# Side-chain swaps in a minibinder against a DUF488 family protein

The target is a DUF488 family protein from Bacilli.

Target sequence: MIQKKRIYDQYLADSDGKRILVDRLWPRGVKKSDAHVDDWAKALAPSNGLRKAWHQGDIDYSRFAQDYQKELSESDDAQAYCQKLLDWESQGTVTLLYAAKNQEENHVLVLMDYLDQFNKETEK

Starting binder: MTLEELEERIREIIGQTGRVMRIFTEEAKESPDPKAGAEWLARIAKMMAKFARNLIEKAIEEYRASQQ

Co-folded model of the target and the binder:
């Protein structure tokens, strides 16, 4: 199972499984020693230019989602990490960690939708 | 879609697969347990082969649909 959780939420050692940070920058106010982050997947974070364009209102969320998924598809490092996430998911829970407060529109929801499509392609 | 575009798509899928496999091979060399690293690499390679096949099949379907 792949799930999302804000990095500021409670660490649940029995249920969180592999904890993967998918933000470009380390979250403010979080000590690395306290974070229980198993790996920092910078390759899965949206590019700085794309994130800026969305936050400034130059593009809406729908366009952000399309462009972000294109970035994931075109990056060898991102593709490698997607395969690692799917391999870890086959063995247990993966928790994608992020700092964003907006629970309805964020890059982690886009990434999870992308992984669902990726997972369907691999299950054929 | 043209036949040249289909060929380019297939080349890109295969090329990316090869590049990603090399990334995993380098990571497997970092494993403190060589047997576990090799087993992990084999599992990943099987997953990637299935994914690459599915992408190629999808590209071929798109080409065939464009010829009707």

Every structure and binding effect described here is a computational prediction, not a measurement.

Mutant 1. Swapped into the reference (the best design so far, here the starting binder), R19→K/F24→Y is predicted to impair binding severely. Both positions lie on the binder's first helix, where R19 forms a salt bridge with the target's D76 and F24 rests against the target's A80, Q83 and K84. The mutant has no reliable bound structure, so its contacts are unknown. Lysine keeps the charge with a shorter reach, and tyrosine adds a hydroxyl, but this pair cannot tell us which matters. The reference stays.

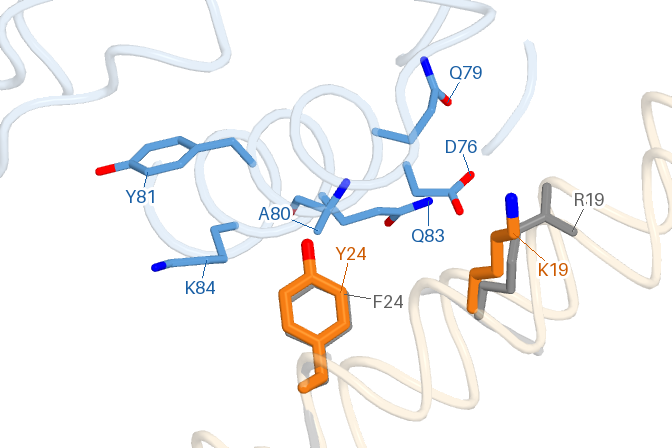
R19→K/F24→Y laid onto the reference pose near target D76, A80, Q83 and K84, with old side chains in gray, new ones in orange and target residues in blue. Here and below, any dashes link polar atoms that lie close in one sampled model; the description keeps to bonds found in a majority of the models.

Mutant 2. Due to M48→E, the modelled interaction is badly undermined. M48, on the binder's second helix, lies against the target's Q83, and with glutamate there the binder finds no convincing placement. A plausible reading is that this spot needs a greasy side chain, since a carboxylate is costly to shield from water without a positive partner. Methionine is kept.

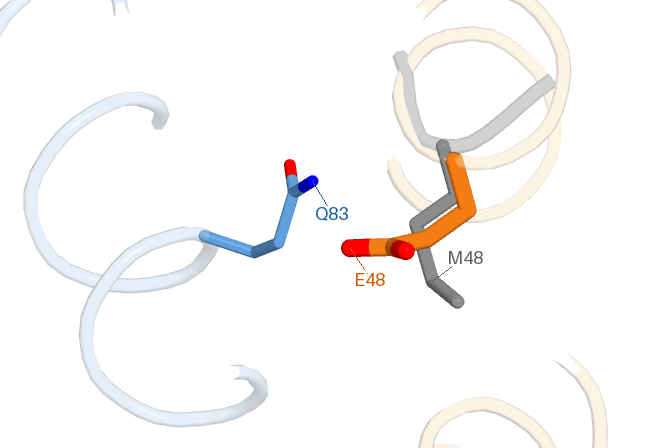
M48→E laid onto the reference pose, beside target Q83.

Mutant 3. The binder carrying M47→D is expected to underperform the reference by a wide margin. M47, also on the second helix, touches the target's L86 and D87. Aspartate would put a short, negative side chain near the already negative D87, which may explain the result, though there is no trustworthy pose to confirm it. The swap is dropped.

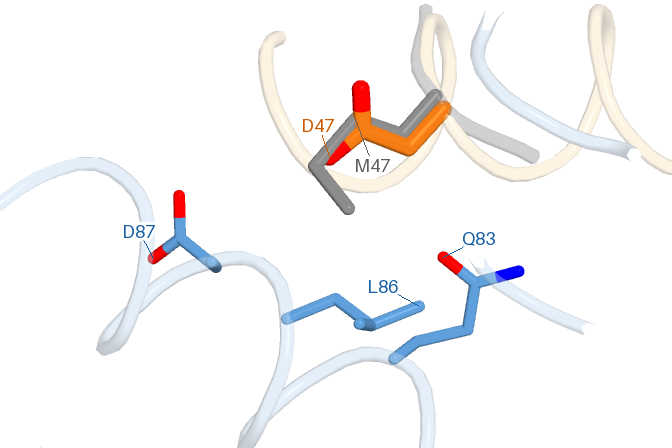
M47→D laid onto the reference pose, with target Q83, L86 and D87.

Mutant 4. For V20→A, predicted affinity is far lower than for the reference. The binder's V20 sits on the first helix, nestled against the target's D76 and A80. Alanine removes just two methyl groups, yet the complex no longer settles into a dependable arrangement. Because the target's A80 is so small, the binder probably has to supply the bulk that fills this space. Valine stays.

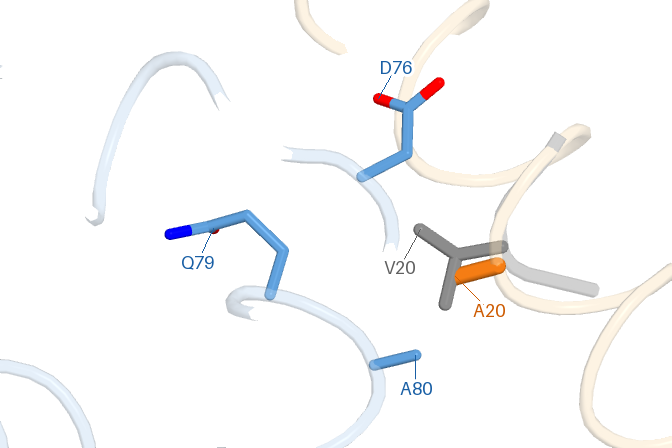
V20→A, with target D76, Q79 and A80.

Mutant 5. With F24→Y alone, the computed affinity falls steeply. The binder's phenylalanine covers the target's A80, Q83 and K84, while the tyrosine version again yields no clear binding mode. The only difference is a hydroxyl, which may be too bulky or too polar for this spot. This swap is enough to account for mutant 1, so the effect of R19→K remains unknown. The reference is unchanged.

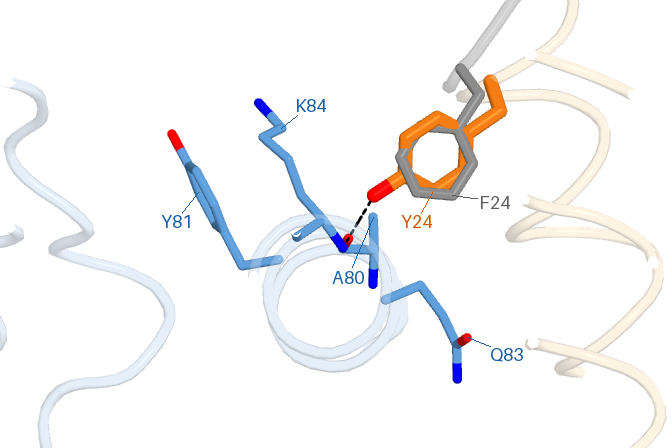
F24→Y, with target A80, Y81, Q83 and K84.

Mutant 6. M47→Q is a large predicted improvement. The binder's methionine leaned on the target's L86 and D87, whereas glutamine hydrogen-bonds to both the side chain and the backbone of the target's Q83. Glutamine has a similar length but ends in a neutral amide, which could help fix the helices in register without the repulsion suspected for aspartate. This mutant becomes the reference.

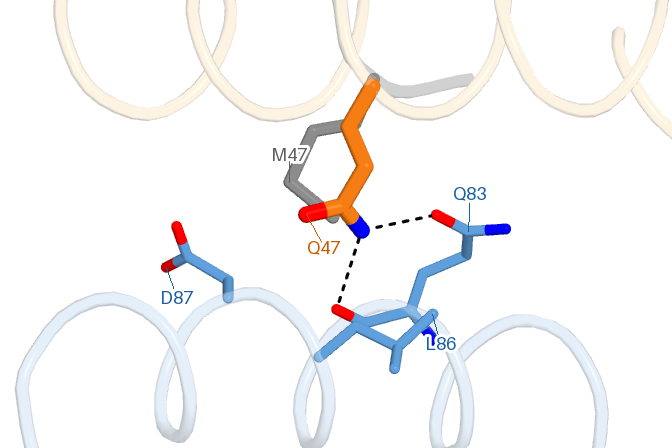
M47→Q, with target Q83, L86 and D87.

Mutant 7. Swapped into the new reference, F51→R greatly boosts predicted binding. F51, on the binder's second helix, lies against the target's F118 and E121. Arginine keeps those contacts and adds a salt bridge to E121 and a hydrogen bond to the target's Q79. Its long stem and charged tip seem well suited to a patch that is part aromatic and part acidic. Nearby, binder L55 now meets E121, and binder R53 hydrogen-bonds to the backbone of the target's K124. Binder Q16 loses touch with Q79, and binder Q47 gives up its bond to the Q83 backbone. R51 is carried forward alongside Q47.

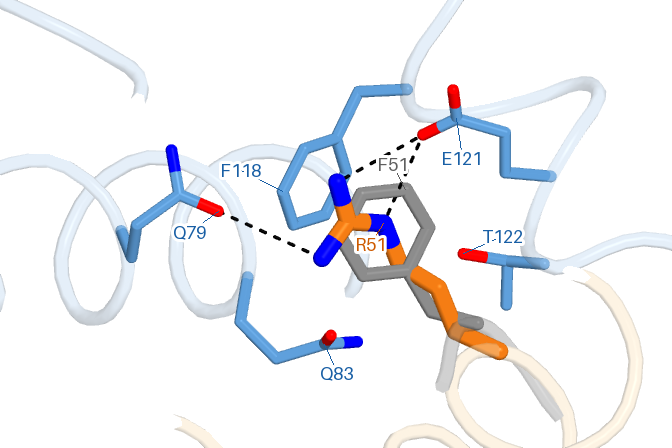
F51→R, with target Q79, Q83, F118, E121 and T122.

Mutant 8. Due to Q16→N, the predicted interaction is sharply weakened. On the binder's first helix, Q16 hydrogen-bonds to the target's D76 and to the backbone of its S73. Asparagine offers the same amide on a stem one carbon shorter, and it only grazes the target's D76 and Q79. Binder V20 also loses its contact with D76. Reach appears to matter here as much as chemistry, and glutamine is retained.

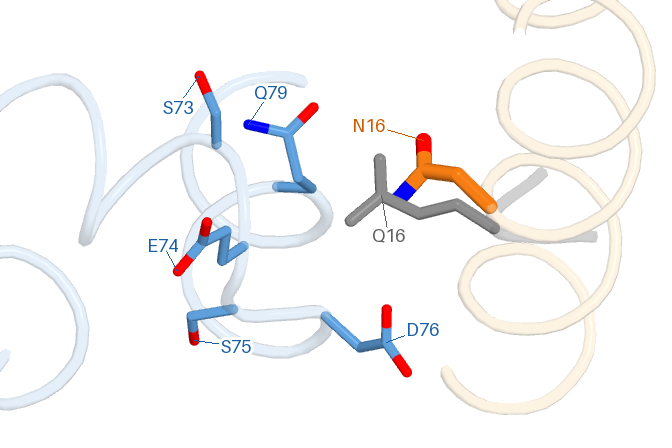
Q16→N, with target S73, E74, S75, D76 and Q79.

Mutant 9. The binder carrying I23→M roughly matches the reference in predicted binding. I23, on the first helix, sits against the target's D76 and A80. Methionine holds on to both and extends to the target's D77, while binder Q16 regains contact with Q79. The extra touches bring no clear benefit, which suggests that either hydrophobic side chain covers this patch adequately. Isoleucine stays.

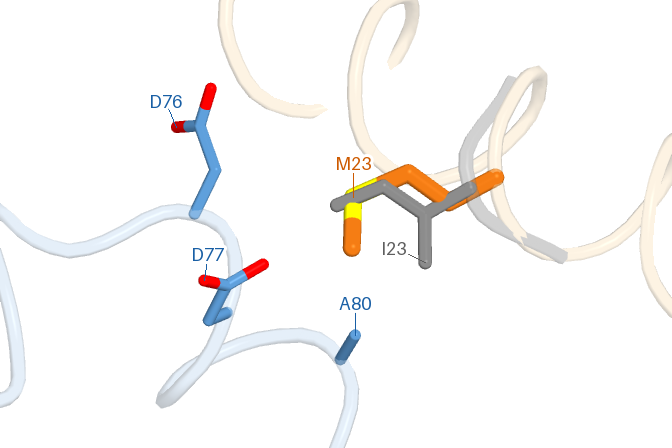
I23→M, with target D76, D77 and A80.

Mutant 10. For F24→L/K50→R, predicted affinity is higher than for the reference. The binder's L24 meets the same target residues as phenylalanine did (A80, Q83 and K84), so an aromatic ring is not required. On the second helix, R50 keeps lysine's contact with the target's T122 and adds a hydrogen bond to its backbone. Binder V20 also picks up the target's Q79, and binder E27 now lies against K84. A smaller residue at position 24 may let the helix sit more snugly, but neither swap is tested alone, so the credit belongs to the pair. Both enter the reference.

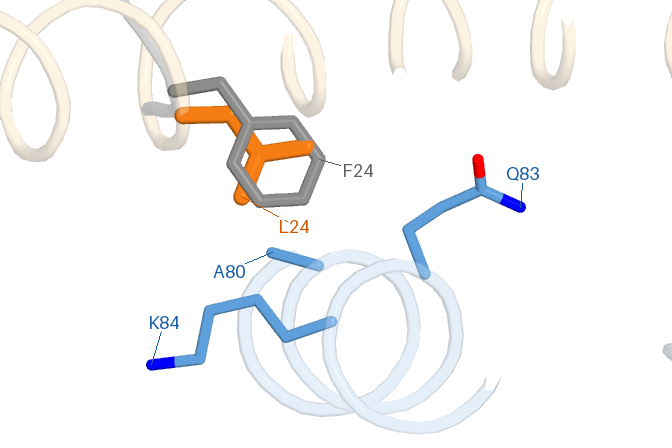
F24→L, with target A80, Q83 and K84.

Mutant 11. With R53→F, the computed affinity stays about where it was. In the current reference, R53 on the binder's second helix only brushes the target's last residue, K124, and phenylalanine makes no lasting contact with the target. Losing the charge costs little, probably because this position is at the fringe of the interface. The swap is not adopted.

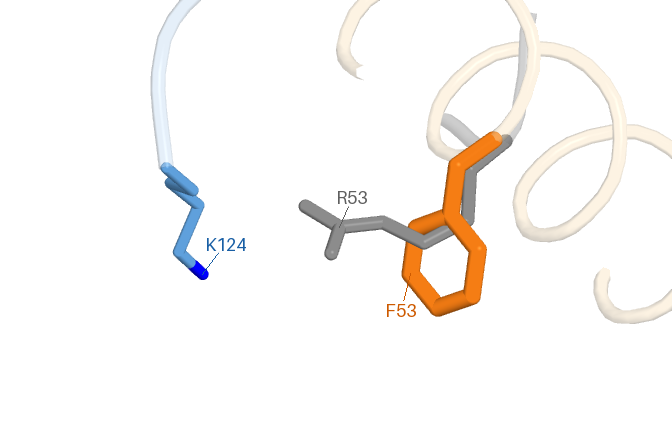
R53→F, with target K124.

Mutant 12. R19→Y/L55→S is a large predicted impairment. Tyrosine at binder position 19 still lies against the target's D76 but cannot form arginine's salt bridge. On the second helix, the small, polar serine loses the contact that L55 made with the target's E121. Either loss could be responsible, or both, and the pair does not separate them. R19 and L55 remain.

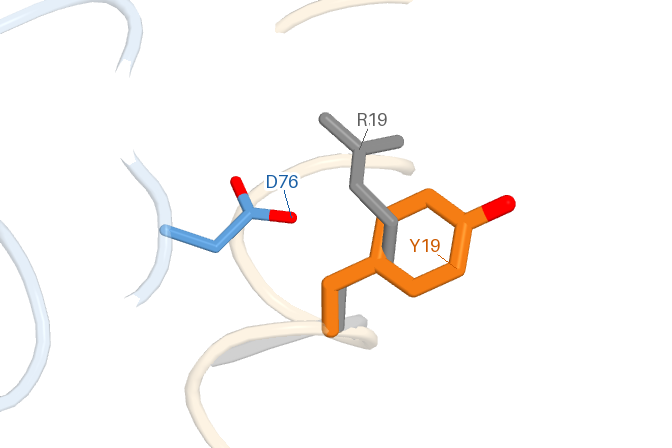
R19→Y, with target D76.

Mutant 13. Swapped into the reference, R50→M does not noticeably alter predicted binding. Methionine gives up the hydrogen bond to the backbone of the target's T122, but stays against that residue and reaches the target's K124. Binder R51 gains contact with T122 as binder Q47 loses it. Neither the charge nor the hydrogen bond at position 50 seems essential, at least when another long side chain takes over. Arginine stays.

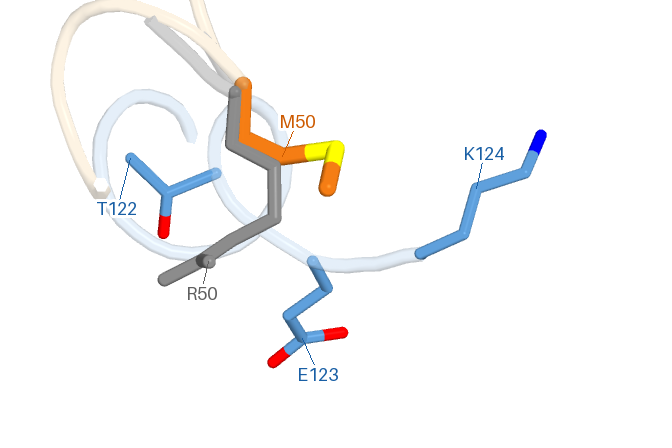
R50→M, with target T122, E123 and K124.

Mutant 14. After Q47→M, the modelled interaction is essentially undisturbed. By now the binder's Q47 rests against the target's T122 and no longer hydrogen-bonds to Q83, and methionine returns to its old partners on the target, L86 and D87. This undoes the swap that helped so much in mutant 6, at no evident cost. The later swaps, perhaps R51 in particular, may have made glutamine's contribution redundant: the value of a residue depends on its surroundings. The reference keeps Q47.

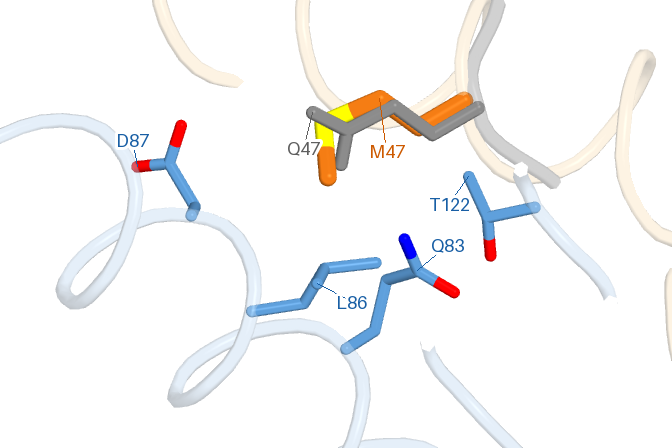
Q47→M, with target Q83, L86, D87 and T122.

Mutant 15. The binder carrying Q47→R is predicted to bind about as well as the reference. Arginine keeps glutamine's contact with the target's T122 and adds one with L86, while binder L24 slips away from the target's Q83. No salt bridge forms with the nearby target D87. Position 47 now seems to accept long side chains whether greasy, polar or positive, and the reference stands.

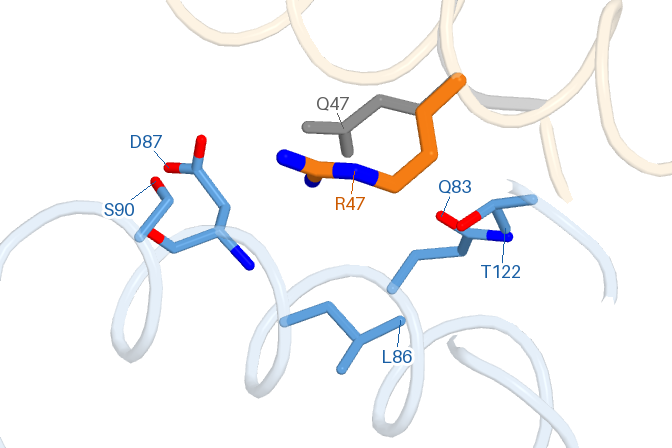
Q47→R, with target Q83, L86, D87, S90 and T122.

Mutant 16. For R53→N, predicted affinity is similar to that of the reference. Like arginine, asparagine at this binder position only skims the target's K124. Together with the phenylalanine result, this suggests that position 53 contributes little. Arginine is left in place.

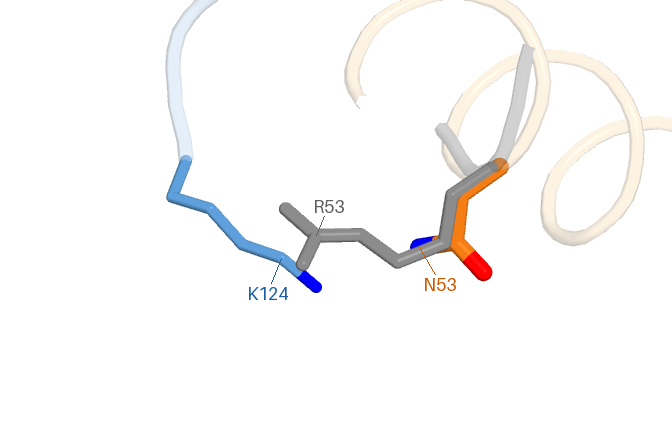
R53→N, with target K124.

The best design overall is mutant 10, which carries F24→L/M47→Q/K50→R/F51→R relative to the start. It has a confidently modelled interface and is predicted to bind far better than the starting binder.

Final binder: MTLEELEERIREIIGQTGRVMRILTEEAKESPDPKAGAEWLARIAKQMARRARNLIEKAIEEYRASQQ

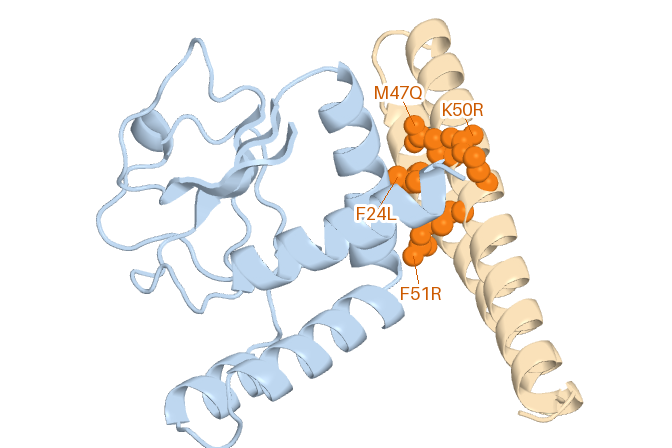
The whole final complex, with the target in pale blue, the binder in pale orange and the side chains that differ from the start as orange spheres.

So what does this target want? Along its helix from D76 to D87, the predictions favor a hydrophobic strip flanked by polar partners. Binder V20, I23 and L24 surround the target's A80, and binder M48 covers Q83. Position 20 needs more bulk than alanine, 23 takes isoleucine or methionine, and 24 takes leucine or phenylalanine. At one end, binder Q16 needs its full length to reach the target's S73 and D76, and R19 pairs with D76, though R19 is never changed alone. At the other, binder E27 pairs with the target's K84, while W40 and R43 engage D87. These last contacts are present in both the starting and final models but are untested.

On the target's final helix, the predictions favor arginine at binder position 51, where it can lie against F118, pair with E121 and reach across to Q79. Binder N54 and L55 also contact E121. Positions 47 and 50 accept more than one kind of long side chain, with glutamine's advantage at 47 seen only in the starting design, and position 53 tolerates both replacements tried.

The predictions argue against shortening the binder's side chains at 16 or 20, tyrosine at 24, aspartate at 47, glutamate at 48, and giving up R19 and L55 together.